The target was the histone-lysine N-methyltransferase NSD3, represented by this segment: SNARKIKTEPKQMHEDYCFQCGDGGELVMCDKKDCPKAYHLLCLNLTQPPYGKWECPWHQCDECSSAAVSFCEFCPHSFCKDHEKGALVPSALEGRLCCSEHDPMAP

The starting design was a helical minibinder of 82 residues: NPLAEEVRRLLERLGRIDRGRGASPEDIRRFGGYKRMFRMVERMLRERASLRSEEDMEQVRRLLELLRDMVIELIREVERRQ

Modelled complex:
Amino acid sequence: SNARKIKTEPKQMHEDYCFQCGDGGELVMCDKKDCPKAYHLLCLNLTQPPYGKWECPWHQCDECSSAAVSFCEFCPHSFCKDHEKGALVPSALEGRLCCSEHDPMAP
Amino acid sequence: NPLAEEVRRLLERLGRIDRGRGASPEDIRRFGGYKRMFRMVERMLRERASLRSEEDMEQVRRLLELLRDMVIELIREVERRQ
């Protein structure tokens, strides 16, 4: 649209790569508002697409079933308010938060 | 950049091993994260204006070295389990 071109319309609503494995292909897309993450069915351990609106695993704490409030920017690890302490650190990549699994500086 | 080329080749090798043997869910997640990090580093290298300071260039080089070492170790881990 004309107005959206002037205001930098995004080419895609969702990422081109699976947030689990990093490869492209046929992806299911998270329906959570403003979440750009997409996944292969097999990476979600699913044999068929989710029904209706579907929220991806990034929105649930790794340690419990509570809503996540802190998010690793490199994989679906995420944490609720009670479990976020010490779980994520700023990375050398523009300060994006990373978990210990993806922190290049971790021992 | 020769180091970036090395990391890319290692990630391609890791992908071939993964497709051939069926990595665990944890391995797949680790691989995906490293691929994502590498894509960011490649973008940073293309955007030379953001890497004009010696400090920025050193941080990118250090990150590439760490990615190389982490991917090498992960390849060894996967091959040892096979």
């Amino acid at each position: 649209s004309n107005a959206r071109k002037i205001k930098t319309e995004p080419k895609q609503m969702h990422e081109d790569y699976c947030f689990q494995c990093g490869d492209g292909g046929e992806l299911v897309m998270c329906d959570k508002k403003d979440c750009p993450k997409a996944y292969h069915l097999l990476c979600l351990n699913l044999t068929q697409p989710p029904y209706g609106k579907w929220e991806c695993p990034w929105h649930q704490c790794d340690e419990c079933s509570s809503a996540a409030v802190s998010f690793c920017e490199f994989c679906p690890h995420s944490f609720c308010k009670d479990h976020e302490k010490g779980a994520l650190v700023p990375s050398a990549l523009e300060g994006r938060l990373c978990c210990s699994e993806h922190d290049p500086m971790a021992p | 950049n020769p180091l970036a080329e090395e990391v890319r080749r290692l990630l391609e090798r890791l992908g071939r091993i993964d497709r051939g043997r069926g990595a665990s869910p944890e391995d797949i997640r680790r691989f995906g994260g490293y691929k994502r990090m590498f894509r960011m580093v490649e973008r940073m290298l293309r955007e030379r204006a953001s890497l004009r300071s010696e400090e920025d260039m050193e941080q990118v080089r250090r990150l590439l070295e760490l990615l190389r070492d982490m991917v090498i170790e992960l390849i060894r881990e996967v091959e040892r389990r096979q």

The site lay in loops of the target. It combined nonpolar side chains (Phe19, Phe74, Leu93, Pro104) with acidic ones (Glu15, Asp23, Glu101) and accessible backbone. The binder met it mainly through helix 2, with further packing from helix 3. All structures and outcomes below were computed, so each verdict reflects a predicted interface and none a measurement.

## Design 1: R30K/R36K/M37F

As a result of R30K/R36K/M37F, much of the starting design's predicted affinity was lost. On binder helix 2, Arg30 had touched target Glu101 and His102, Arg36 had paired with target Glu15 while lying against Phe19 and Phe74, and Met37 had nestled among target Phe74, Leu93 and His102. The variant could not be placed reliably. Lysine lacks arginine's flat guanidinium group and phenylalanine is stiffer than methionine, so shape may have mattered, although no swap was tested alone.

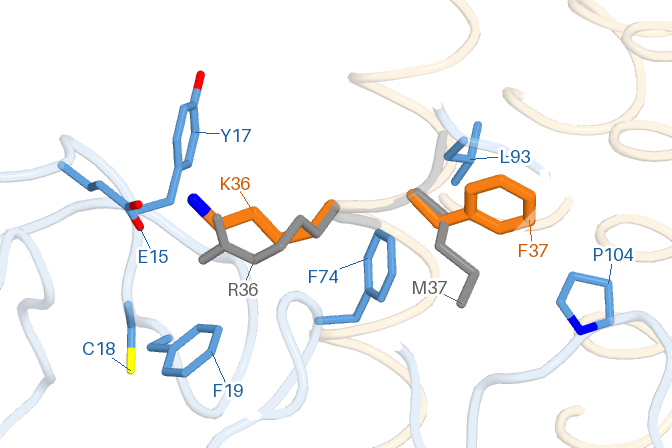
R36K and M37F laid onto the earlier pose near target Glu15, Phe19, Phe74 and Leu93, with old side chains gray, new ones orange and target residues blue. Here and below, any dashes link polar atoms that lie close in one sampled model; a bond that most other predictions lack is treated as absent in the text.

## Design 2: R29L/R36S/R39M/L66Y

In the R29L/R36S/R39M/L66Y variant, the binder's modelled hold on the target was far weaker. The helix 2 arginines had supplied salt bridges to target Glu101 and Glu15 and a hydrogen bond to the Gly22 backbone, while binder Leu66 had rested on target Pro104. No dependable binding arrangement emerged, plausibly because so much positive charge was withdrawn from an acidic site.

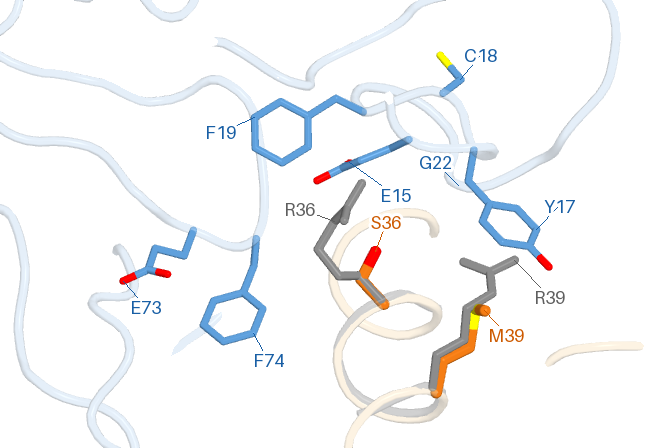
R36S and R39M overlaid on the earlier pose, beside target Glu15, Tyr17, Phe19 and Gly22.

## Design 3: I28S/R29L/L66M

I28S/R29L/L66M was predicted to be a large setback. Binder Ile28 had covered target Gln20 and Cys21, Leu66 had met target Pro104, and Arg29 had run along target Cys75 to His77, hydrogen bonding to His77 and pairing with Glu101. The new complex was too uncertain to interpret. Leucine cannot reproduce arginine's polar contacts and serine offers little packing surface, so either change could have contributed.

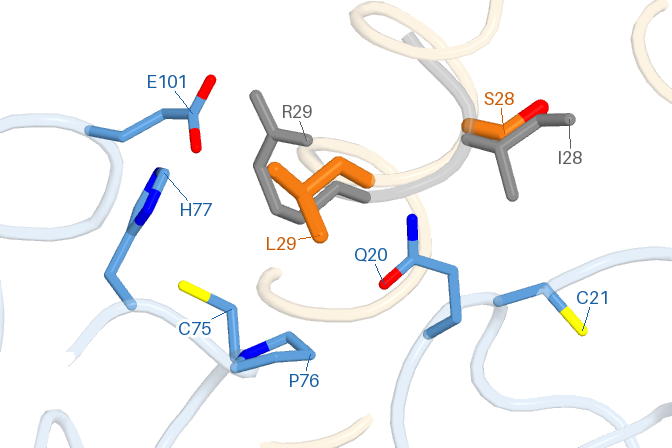
R29L and I28S on the earlier pose, with target Gln20, Cys21, His77 and Glu101.

## Design 4: D18R

D18R, when placed in the starting design, shifted predicted binding favorably, and this variant became the current lead. Asp18, on binder helix 1, had made no lasting contact, whereas Arg18 formed a salt bridge with target Asp23. The gain probably came from replacing a short acid with a base long enough to reach that carboxylate.

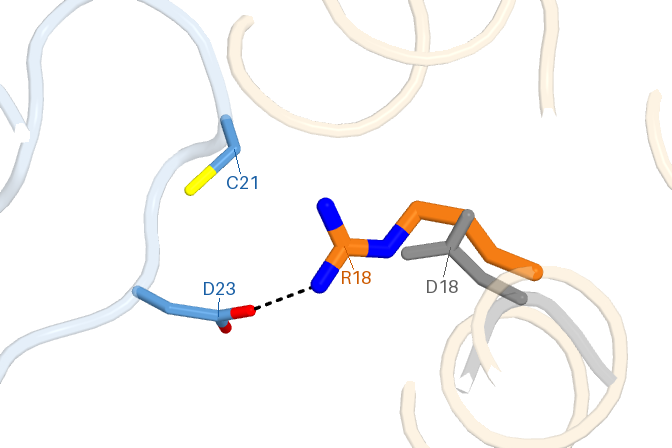
D18R beside target Cys21 and Asp23.

## Design 5: E12A/V41A/L63A

Following E12A/V41A/L63A, the binder was expected to bind more strongly, and all three swaps were carried forward. Binder position 12 remained off the interface, position 41 still only grazed target Leu93, and Ala63 kept the leucine's contacts with target Ala92 and Leu93. Elsewhere, binder Arg29, Met40 and Met44 gained packing against target Cys75, Leu93 and Glu94, respectively, although the Arg18 salt bridge dropped out. Smaller side chains may have let the helices settle better around the Leu93 loop.

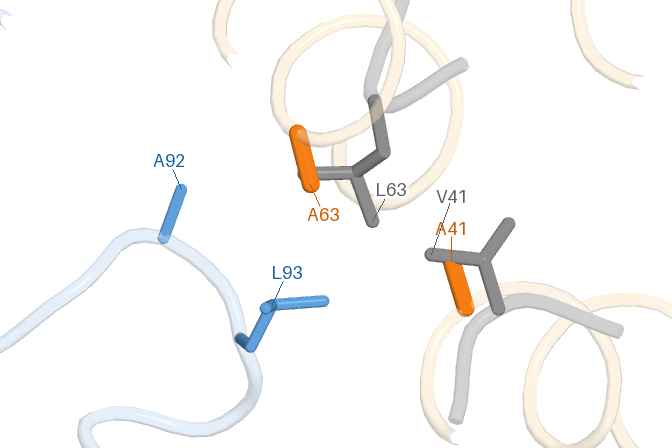
L63A and V41A next to target Ala92 and Leu93.

## Design 6: K35E

As a result of K35E, computed affinity fell sharply below that of the current lead. Lys35, on binder helix 2, had hydrogen bonded to the backbone of target Cys21, lain against Gly22 and paired with Asp23. With glutamate there, no convincing complex was found. Because this swap came alone, it offered direct evidence about the position: an acid cannot donate that hydrogen bond and was presumably repelled by Asp23.

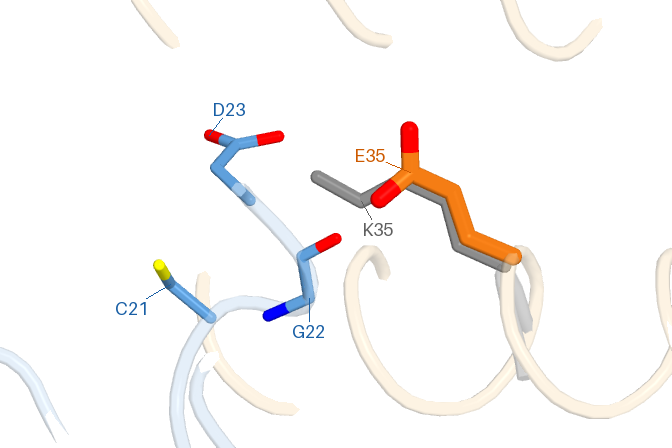
K35E superimposed on the earlier pose, facing target Cys21, Gly22 and Asp23.

## Design 7: E26P/R30E/G33E/R48F

In the E26P/R30E/G33E/R48F variant, the predicted hold was much weaker. On binder helix 2, Glu26 and Arg30 had sat by target Glu101, Gly33 had brushed target Phe74 and His102, and Arg48 had paired with target Glu94. The binder's placement became uncertain. Added negative charge, crowding at position 33 and proline's constraint on the backbone were all possible causes.

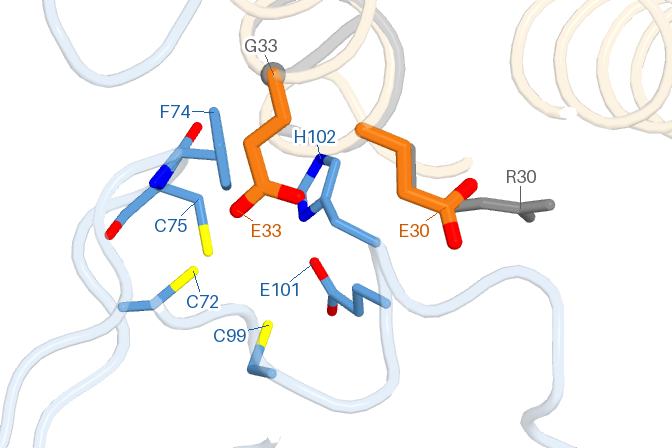
R30E and G33E mapped onto the earlier pose, near target Phe74, Glu101 and His102.

## Design 8: M44E/D56A/D69A/E73R

M44E/D56A/D69A/E73R was a predicted improvement and became the current lead. On binder helix 3, Arg73 hydrogen bonded to the backbone of target Ala106, where the glutamate had made no stable contact. Binder position 44 gave up its packing on target Glu94, and positions 56 and 69 stayed off the interface.

Other binder contacts shifted too. Gln59 gained a hydrogen bond to target Glu94, and Glu26 and Leu66 gained packing on target Glu101 and Ala92, while Arg29 left target Pro76 and Arg36 lost hydrogen bonds to the backbone of target Cys18 and Phe19. Both the new arginine and the reduced negative charge may have helped, but their effects were not separated.

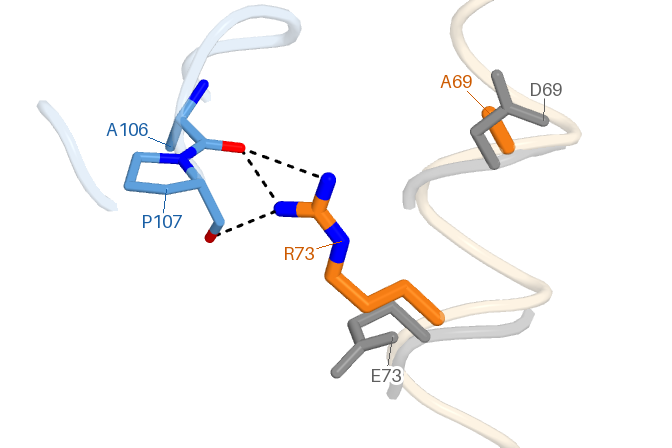
E73R and D69A with target Ala106 and Pro107.

## Design 9: L66F

L66F, when placed in the current lead, shifted modelled binding very unfavorably. On binder helix 3, Phe66 retained the leucine's contacts with target Ala92 and Pro104 and also reached Asp103. However, binder Arg29 lost its contact with target Gln20 and its backbone hydrogen bond to His102, though it regained Pro76, and binder Glu26 came away from target Glu101. The larger ring may have displaced helix 2, at a cost that extra local packing did not repay.

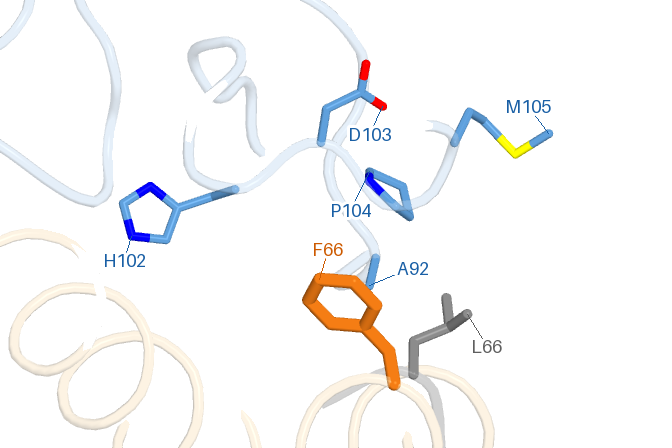
L66F among target Ala92, Asp103 and Pro104.

## Design 10: M40V

Following M40V, the binder was predicted to bind about as strongly as before, and the swap was not kept. Met40, on binder helix 2, had touched target Phe74, Leu93 and Arg96. The shorter valine no longer reached Phe74, but binder Met37 picked up contact with target Leu93, which may have compensated.

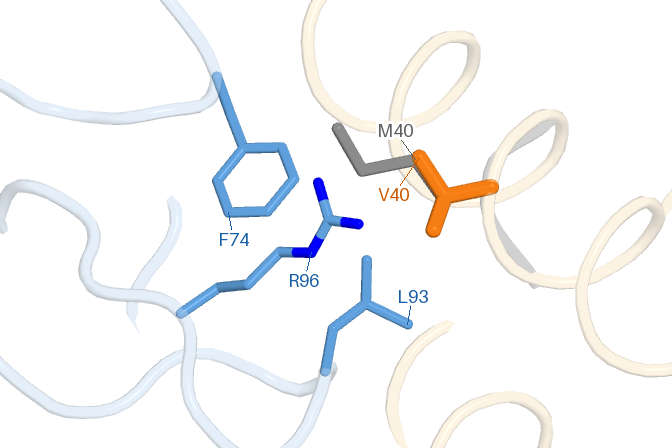
M40V against target Phe74, Leu93 and Arg96.

## Design 11: A41V/R43E/E55K/A63L

As a result of A41V/R43E/E55K/A63L, a great deal of predicted affinity was lost. Binder positions 43 and 55 had no persistent contacts before or after, Val41 only skimmed target Leu93, and Leu63 touched target Ala92 as well as Leu93. Farther away, binder Lys35 lost its hydrogen bond to the backbone of target Cys21. The restored bulk may have altered the binder's seating, though the charge reversals could also have mattered.

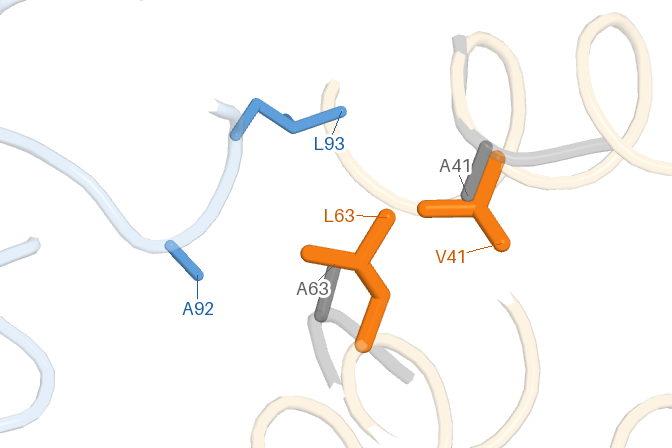
A63L and A41V beside target Ala92 and Leu93.

## Design 12: A41V/Q59I/A63L/R73E

In the A41V/Q59I/A63L/R73E variant, the computed hold was far weaker. Binder Ile59 and Glu73 lost the hydrogen bonds their predecessors had made to target Glu94 and Ala106. Binder Leu63 again reached target Ala92, while Leu66 lost contact with target Ala92 and Pro104. Designs 5, 11 and 12 together suggested a preference for small residues at binder positions 41 and 63, although that pair never changed alone.

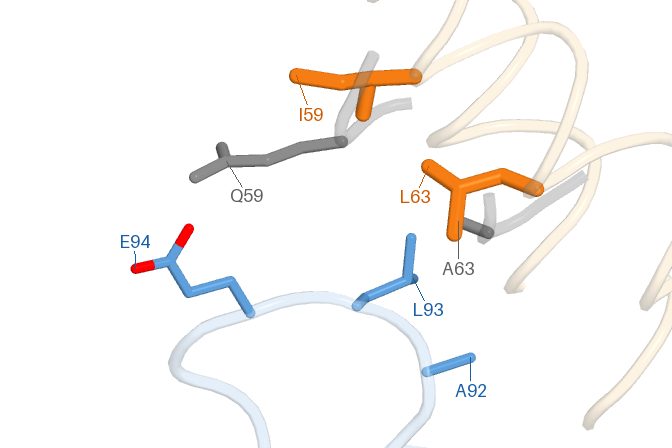
A63L and Q59I along target Ala92, Leu93 and Glu94.

## Design 13: E26Y/M37N/R73W

E26Y/M37N/R73W was, by prediction, a severe setback. Binder Glu26 had lain against target Glu101, Met37 against target Phe74 and His102, and Arg73 had bonded to the backbone of target Ala106. The variant had no trustworthy docked structure. A short, polar asparagine seemed ill suited to that aromatic patch, but the large rings introduced with it might equally have interfered.

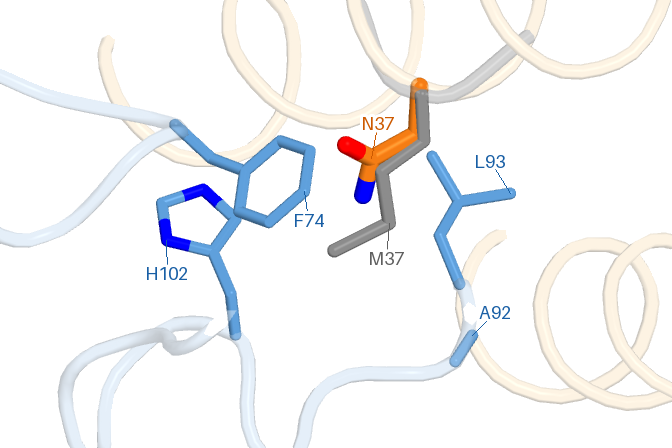
M37N set onto the earlier pose, near target Phe74, Leu93 and His102.

## Design 14: Y34F

Y34F, when placed in the current lead, left predicted binding roughly where it was, and the tyrosine was retained. Either ring at this position on binder helix 2 rested against target His102, suggesting that the hydroxyl contributed little.

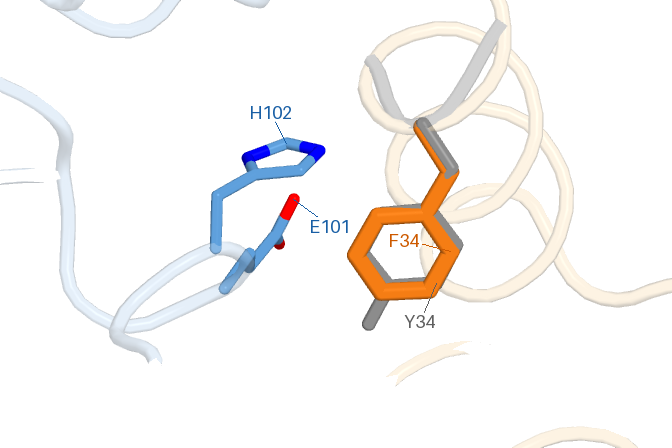
Y34F next to target Glu101 and His102.

## Design 15: I28V/R29W/A63N/M70W

Following I28V/R29W/A63N/M70W, the binder was expected to bind much more weakly. Binder Trp29 still lay along target His77 but lacked the arginine's hydrogen bonds and its salt bridge to target Glu101, and Val28 no longer reached target Gln20. Binder Arg30 and Lys35 also lost hydrogen bonds, to target His102 and Cys21. On helix 3, Asn63 gained a hydrogen bond to target Glu94, and Trp70 traded target Pro104 for Phe74, Leu93 and the backbone of Asp103 and Met105. These additions apparently did not offset the disrupted polar contacts of helix 2.

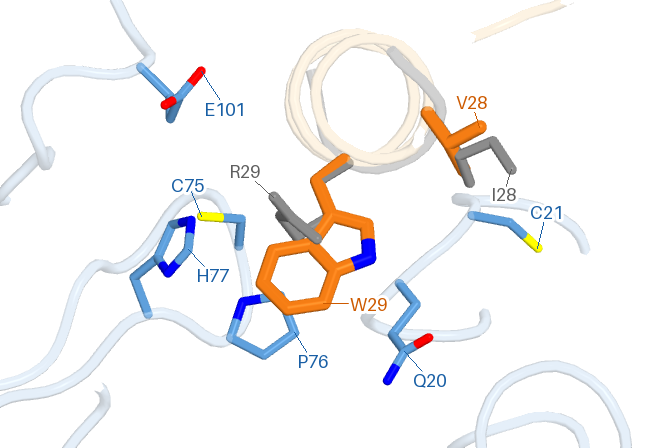
R29W and I28V with target Gln20, Cys21, His77 and Glu101.

## Design 16: G32A/K35E/R36S/R73F

As a result of G32A/K35E/R36S/R73F, modelled affinity dropped steeply. Binder Gly32 had lightly touched target Gln20 to Gly22, and the three basic residues had engaged target Asp23, Glu15 and Ala106, respectively. No reliable complex was obtained. K35E had been very damaging alone in an earlier lead, so this design revealed little about the other swaps.

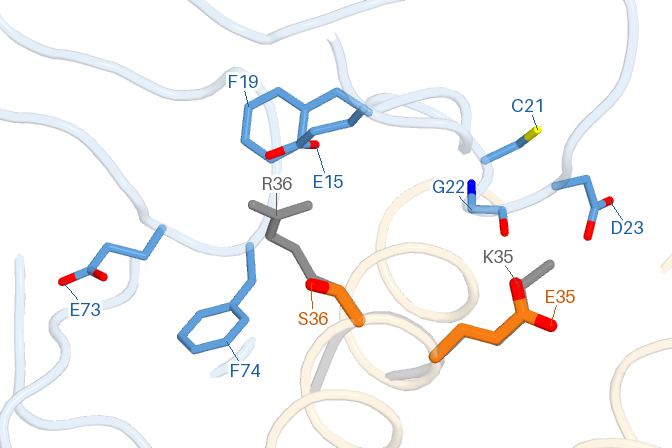
R36S and K35E overlaid on the earlier pose, by target Glu15, Phe19, Asp23 and Phe74.

## Design 17: E26H/Y34W/L66I

In the E26H/Y34W/L66I variant, the predicted hold on the target was greatly weakened. Binder His26 replaced a like-charge approach to target Glu101 with a hydrogen bond, Trp34 stayed on target His102, and Ile66 kept target Ala92 but lost Pro104. Meanwhile, binder Arg29 lost its salt bridge to Glu101 and Met37 its contact with His102. The histidine may have competed with Arg29, or the tryptophan crowded Met37, but neither possibility was isolated.

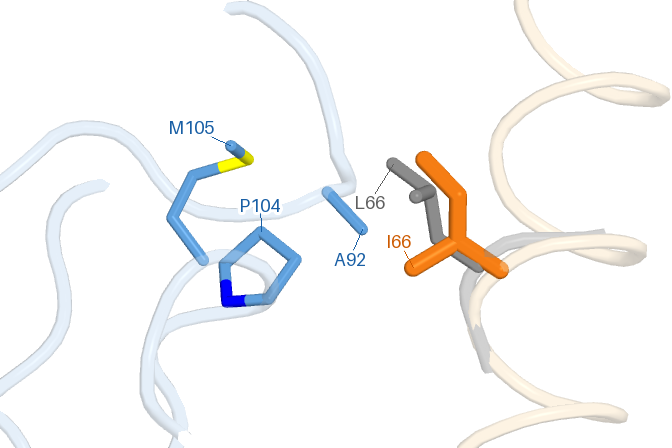
L66I near target Ala92, Pro104 and Met105.

## The resulting binder

Design 8 was the best overall, with a confidently modelled interface and far better predicted binding than the start. It carried E12A/D18R/V41A/M44E/D56A/L63A/D69A/E73R, and its model again showed the salt bridge from binder Arg18 to target Asp23.

Its sequence was: NPLAEEVRRLLARLGRIRRGRGASPEDIRRFGGYKRMFRMAERELRERASLRSEEAMEQVRRALELLRAMVIRLIREVERRQ

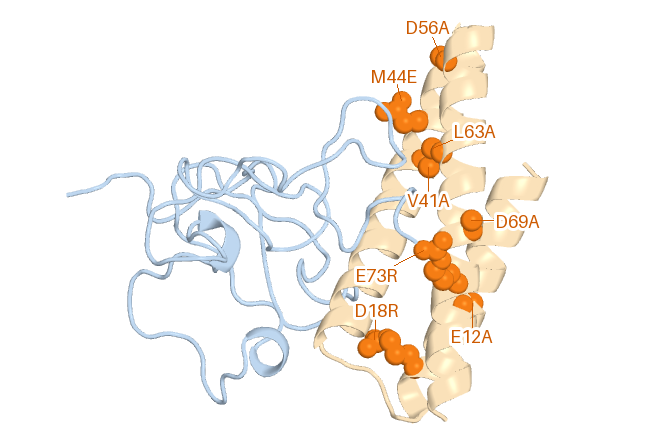
The whole final complex, with the target pale blue, the binder pale orange and side chains that differ from the start as orange spheres.

The predictions favored a binder whose helix 2 presented long, basic side chains to the target's acids and backbone: Arg29 to Glu101, Lys35 to Asp23, Arg36 to Glu15 and Arg39 to Gly22, with Arg30 also beside Glu101. Single swaps supported this most directly near target Asp23, where arginine at binder position 18 helped and glutamate at 35 was very costly. Nonpolar packing came from binder Ile28, from Met37 and Met40 around target Phe74, and from an aromatic ring at 34 against target His102. Valine at 40 and phenylalanine at 34 were tolerated.

On binder helix 3, the favored arrangement placed Leu66 and Met70 against target Pro104, with hydrogen bond donors at 59 and 73 reaching target Glu94 and Ala106. Alanines at binder positions 41 and 63 appeared to suit target Leu93, although the evidence for them, as for those donors, came from combined swaps. The predictions argued against removing or reversing the positive charges that helix 2 directed at the site, against phenylalanine at 66, and against adding bulk at the expense of the existing salt bridges and backbone hydrogen bonds.